Engineer: The target is a bacterial CYTH domain-containing protein, with this sequence: MSQEIEIEFKNLLTEEEYEALVTALAFSTEDRFTQTNYYFETDQFDLREKLAALRIRKKGDTWTATLKEPHVDGLLETHDTLTEEEAYRWMNEQPTTAPNIEGQLASLGIPFKNLSFKGALTTERMEKKYDNTLVVLDRSHFNNVTDYELELEANNAKHGQATFEQLLQKHNIPSRETPNKIQRFFQSLL

The starting design is an 84-residue minibinder: SYKEVLKLFIDFLEQLIEKTKDPKLRKQLENMRDFIRDNIDSPNPIEIMKNFFKVINKFRRQAKDDPELQRLLRQVDYSYYKLF

How does it sit?

Analyst: Every structure and binding effect here is a model's prediction, with no measurement behind it. The binder's third helix lays M49, K50 and F53 against target L51, and I46 against target P70 and H71. On its fourth helix, D77 forms a salt bridge with target R48, while Y78 and Y81 meet target F186. The binder's terminal F84 nestles among target residues including A52, A53 and K68.

Engineer: Call the best design so far the reference. What do the mutations Y2T+D77E do to it?

Analyst: They are predicted to diminish binding sharply. Binder Y2 only grazes target P70, H71 and G74, whereas D77 pairs with target R48. Glutamate's extra length might spoil that pairing, but the variant has no reliable pose to inspect.

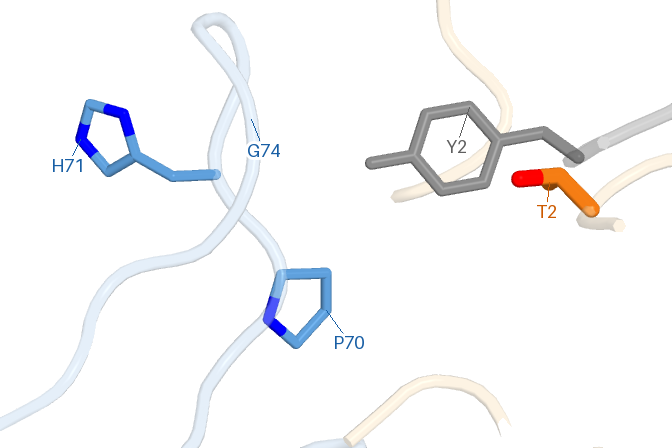
Y2T is overlaid on the earlier pose near target P70, H71 and G74, with the old side chain gray, the new orange and the target blue. Only one of the repeated predictions is pictured each time, with dashes for its possible hydrogen bonds; the text counts only contacts that most of the models share.

Engineer: What about R74H+Y78L?

Analyst: That pair comes out ahead in the prediction and becomes the reference. On the fourth helix, histidine keeps arginine's contact with target L190, while leucine retains target F186 and adds Q187. Leucine may fit this helical surface better, though either mutation could be responsible.

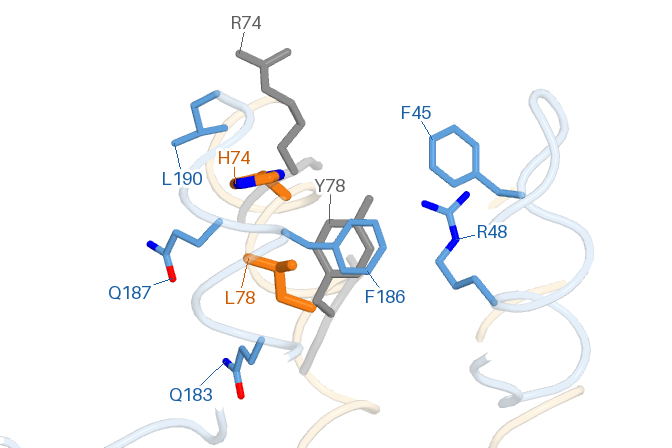
Y78L and R74H are shown with target F186, Q187 and L190.

Engineer: And M32A+F53M?

Analyst: This step is predicted to boost binding, so both mutations carry forward. Binder position 32, in the second helix, makes no lasting target contact. Methionine covers target R48 and L51 as phenylalanine does, perhaps more adaptably, and binder L83 now reaches L51 too.

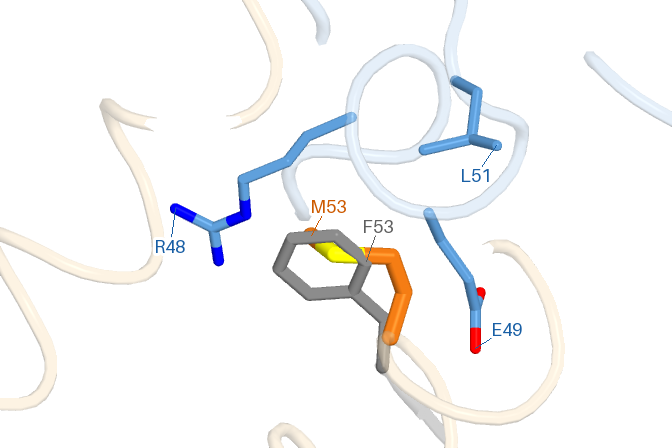
F53M appears beside target R48, E49 and L51.

Engineer: How does N31D+M53F fare?

Analyst: It underperforms in silico. The restored phenylalanine touches target L51 but misses R48, while binder position 31 stays off the interface. That supports methionine at 53 without isolating its effect.

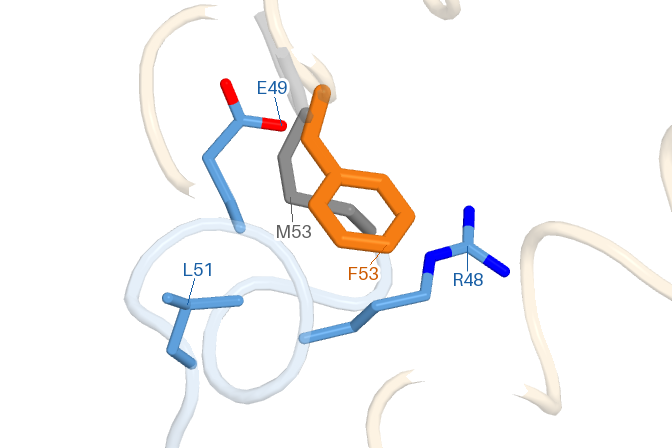
M53F is drawn with target R48, E49 and L51.

Engineer: What happens with K50Q+L78Y?

Analyst: A large predicted loss. Glutamine keeps lysine's contact with target L51 and adds a hydrogen bond to the backbone of target K50. Tyrosine still meets target F186 and Q187, but binder L83 loses target L51. The bulkier ring may disturb how the fourth helix sits.

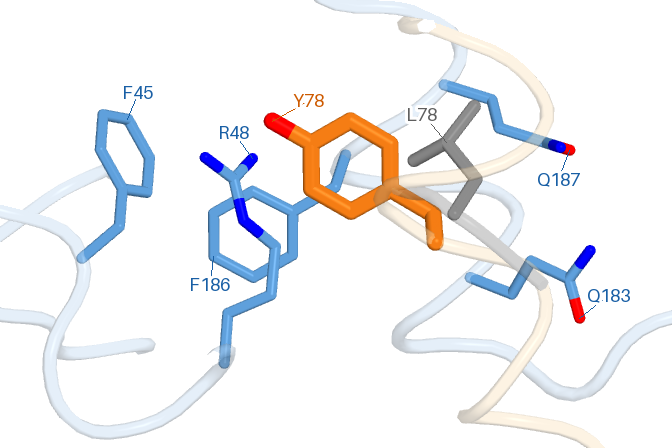
L78Y is shown with target Q183, F186 and Q187.

Engineer: And L78Q+L83W?

Analyst: It comes out far behind in the prediction, with no dependable placement. In the reference, these leucines cover target F186 and Q187, and L51 and P70, respectively. Glutamine may be too polar for the first patch, or tryptophan too large for the second.

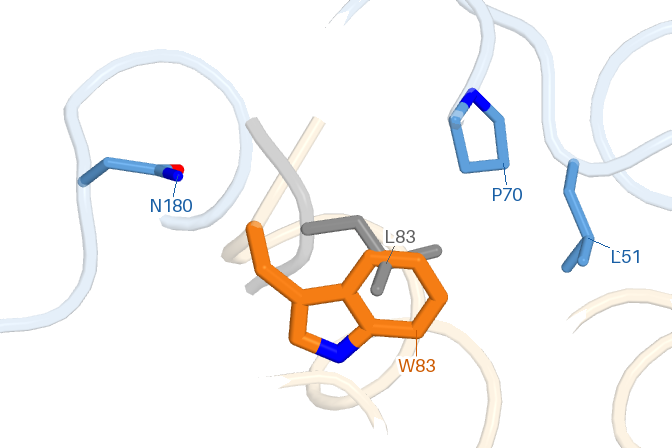
L83W is overlaid on the earlier pose near target L51, P70 and N180.

Engineer: What does R60D+L83M give?

Analyst: It is expected to hurt badly. Aspartate turns a like-charge encounter with target R48 into a salt bridge, but methionine keeps only target L51, dropping P70. Binder L78 also loses target F186, and binder Y2 its hydrogen bond to target G74. Those losses may outweigh the charge pairing.

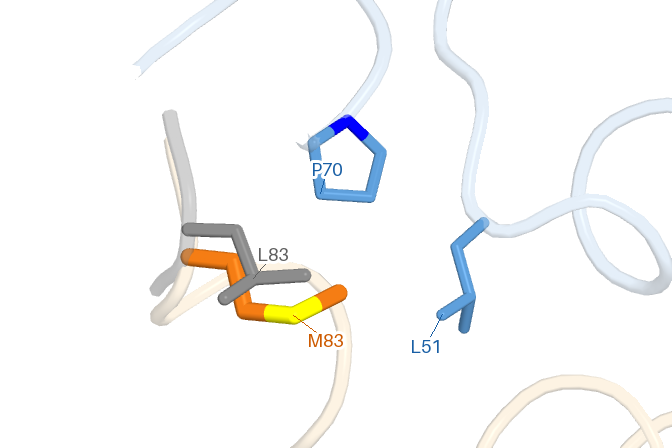
L83M appears with target L51 and P70.

Engineer: How about M49L+R60L?

Analyst: That is a predicted loss. Leucine at 49 preserves contact with target L51, and leucine at 60 removes the charge near target R48 without forming a steady contact. Binder L83 slips off target L51, which may contribute.

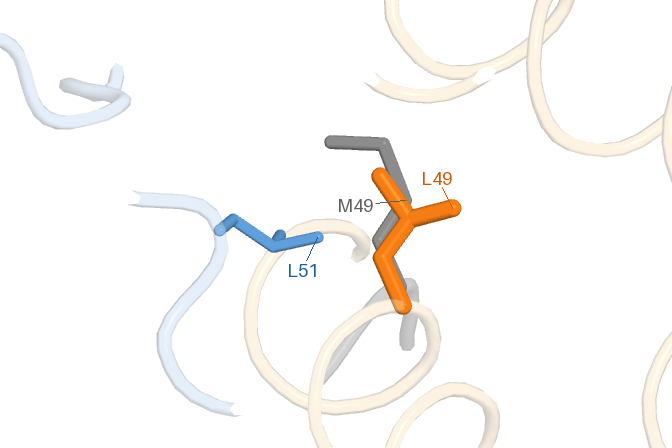
M49L is shown beside target L51.

Engineer: And K50Y+M53E?

Analyst: The pair underperforms severely in silico and cannot be placed with confidence. Both original side chains rest against target L51, with methionine also reaching R48. Glutamate might seem to suit that arginine, but burying a charge against leucine is probably costly.

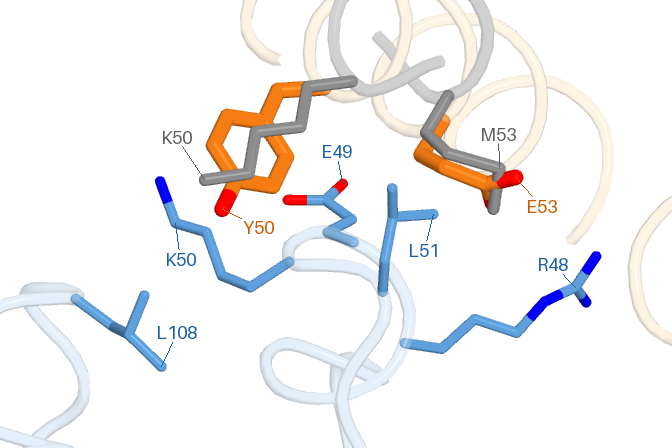
M53E and K50Y are drawn with target R48, E49, K50 and L51.

Engineer: What comes of R60F+Y81Q?

Analyst: A steep predicted loss. Binder Y81 lies against target I182, Q183 and F186, its backbone bonded to N180. The variant docks differently, with glutamine against target Y39 and position 60, formerly near target R48, making no steady contact. The tyrosine ring may be an anchor.

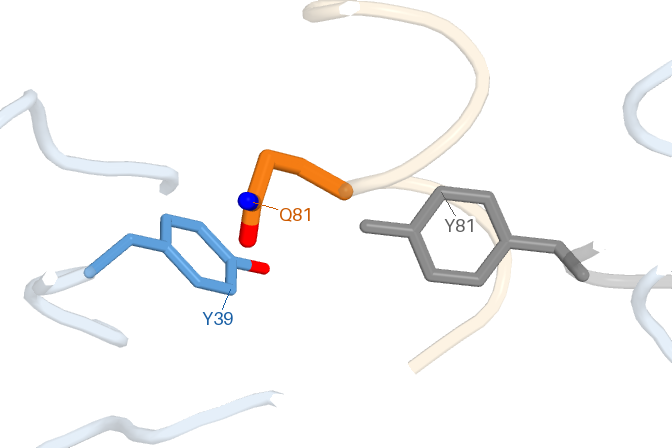
Y81Q appears near target Y39, with the old binder overlaid on the new pose.

Engineer: What about L78I+L83V?

Analyst: This step is predicted to diminish binding greatly. The binder shifts: position 78 trades target F186 and Q187 for F142, and position 83 trades target L51 and P70 for K181, R184 and F185. Both replacements are hydrophobic but branch near the backbone, so shape or helix preference may matter.

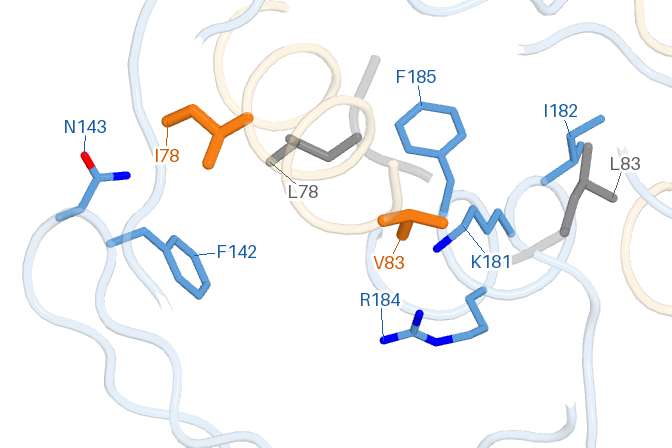
L83V and L78I appear near target F142, K181, R184 and F185, with the old binder overlaid on the new pose.

Engineer: And K82E+F84Y?

Analyst: It falls far behind in the prediction. Binder position 82 only brushes target N180 and Q183 either way. Tyrosine at 84 gains hydrogen bonds to target L51 and N180 but gives up phenylalanine's packing against A52, A53 and E69. That niche may prefer a ring without a hydroxyl.

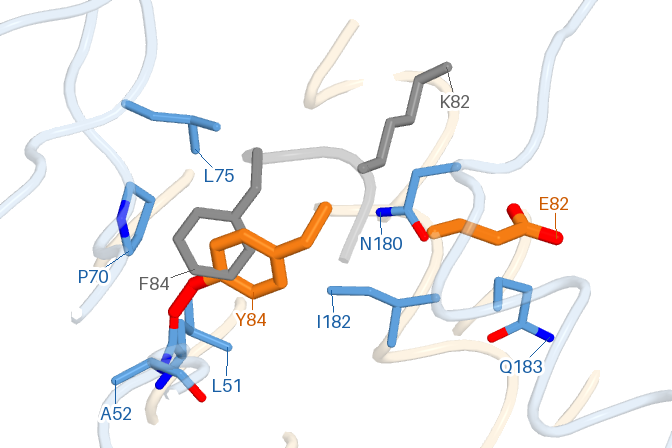
F84Y and K82E are shown with target L51, A52, L75, N180 and Q183.

Engineer: How does E14N+Y80V do?

Analyst: It outperforms in silico and becomes the reference. Binder position 14, in the first helix, is off the interface. Valine keeps target R48 but gives up tyrosine's contact with L51 and hydrogen bond to the A52 backbone. Binder Y81 gains target R48, and binder F84 gains target L51 while losing E69 and L75. A smaller side chain may let these rings resettle.

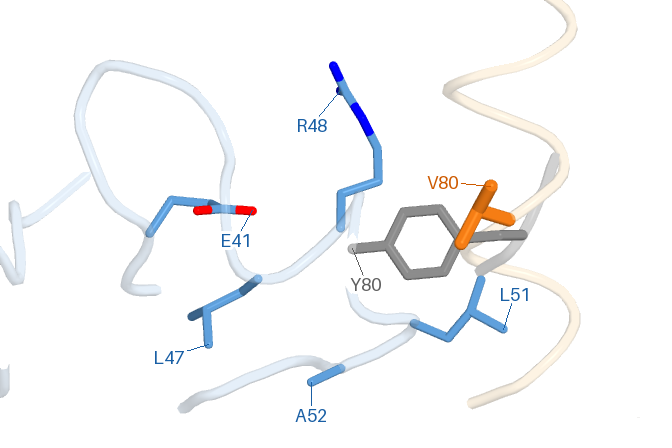
Y80V is drawn with target R48, L51 and A52.

Engineer: What does I46L+M53R do?

Analyst: It is expected to hurt greatly, and no credible pose emerges. In the reference, isoleucine meets target P70 and H71, and methionine spans target R48, E49 and L51. Arginine would put positive charge beside R48 and against L51, a plausible cause.

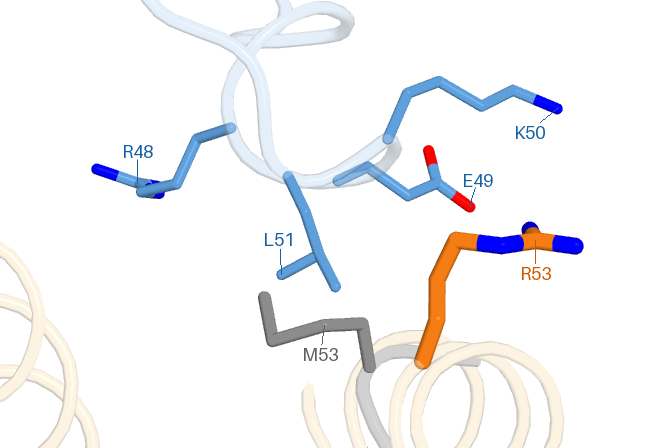
M53R is overlaid on the earlier pose near target R48, E49 and L51.

Engineer: And L78N+K82Y?

Analyst: The predicted loss is large. Asparagine surrenders leucine's packing against target F186 and Q187, merely skimming R48 and Q183. Tyrosine at 82, like lysine, hardly engages the target. Losing the hydrophobic contact is the likelier explanation.

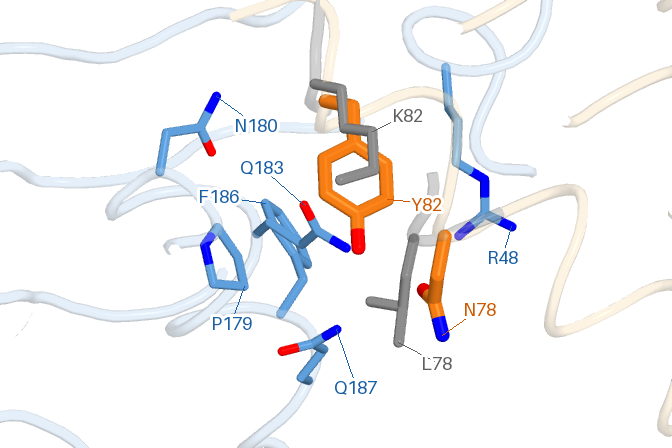
L78N and K82Y appear with target N180, Q183, F186 and Q187.

Engineer: How about Q15R+L73V?

Analyst: That step comes out behind in the prediction. Neither position holds a target contact before or after, so the contacts do not explain it. Valine might destabilize the binder's fourth helix.

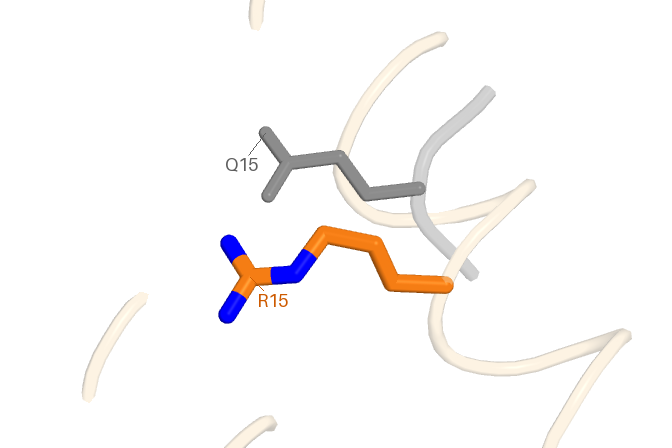
Q15R is shown with no target residue close enough to draw.

Engineer: What happens with I46V+D77K?

Analyst: It underperforms heavily in silico, leaving the pose uncertain. Valine shortens the side chain that meets target P70 and H71, and lysine reverses the charge that pairs with target R48. Repulsion there is a reasonable suspect.

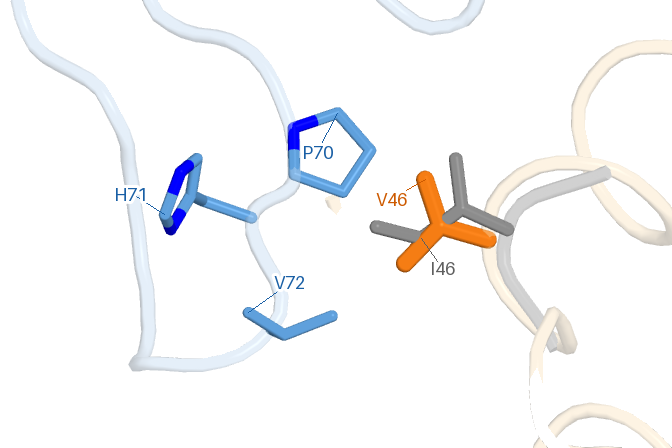
I46V is overlaid on the earlier pose near target P70, H71 and V72.

Engineer: Which design is best overall?

Analyst: The one carrying E14N+M32A+F53M+R74H+Y78L+Y80V, which comes out far ahead of the start in the prediction and has a confidently modelled interface.

Its sequence is: SYKEVLKLFIDFLNQLIEKTKDPKLRKQLENARDFIRDNIDSPNPIEIMKNFMKVINKFRRQAKDDPELQRLLHQVDLSVYKLF

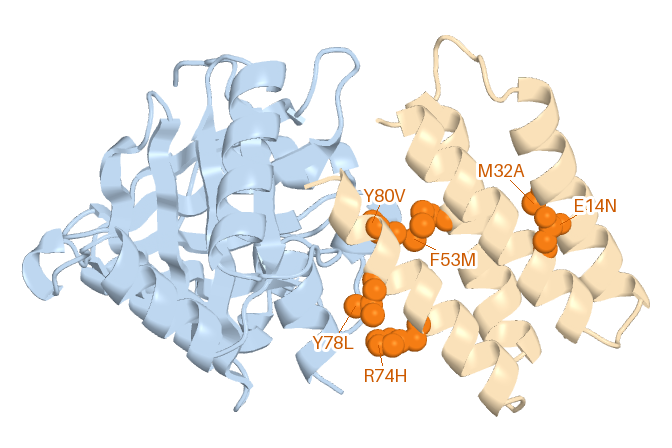
The final complex shows the target in pale blue and the binder in pale orange, with side chains that differ from the start as orange spheres.

Engineer: What does this target want from a binder?

Analyst: The predictions favor nonpolar packing around target L51 and the stem of R48, supplied by binder M53, V80, L83 and F84, with binder D77 offering R48 a short acidic partner. Against the target helix bearing F186, they favor leucine at binder position 78 and an aromatic ring at 81. Binder Y2 and I46 cover target P70 and H71, while binder N57 hydrogen-bonds to target E49.

Because the mutations come in pairs, individual preferences remain inferences. Still, the predictions disfavor designs with either charge at binder position 53, glutamate or lysine at 77, polar replacements at 78 or 81, departures from leucine at 83, or tyrosine at 84. They tend to reward well-fitting side chains, and an added hydrogen bond or salt bridge is no guarantee of a predicted gain when packing is lost along with it.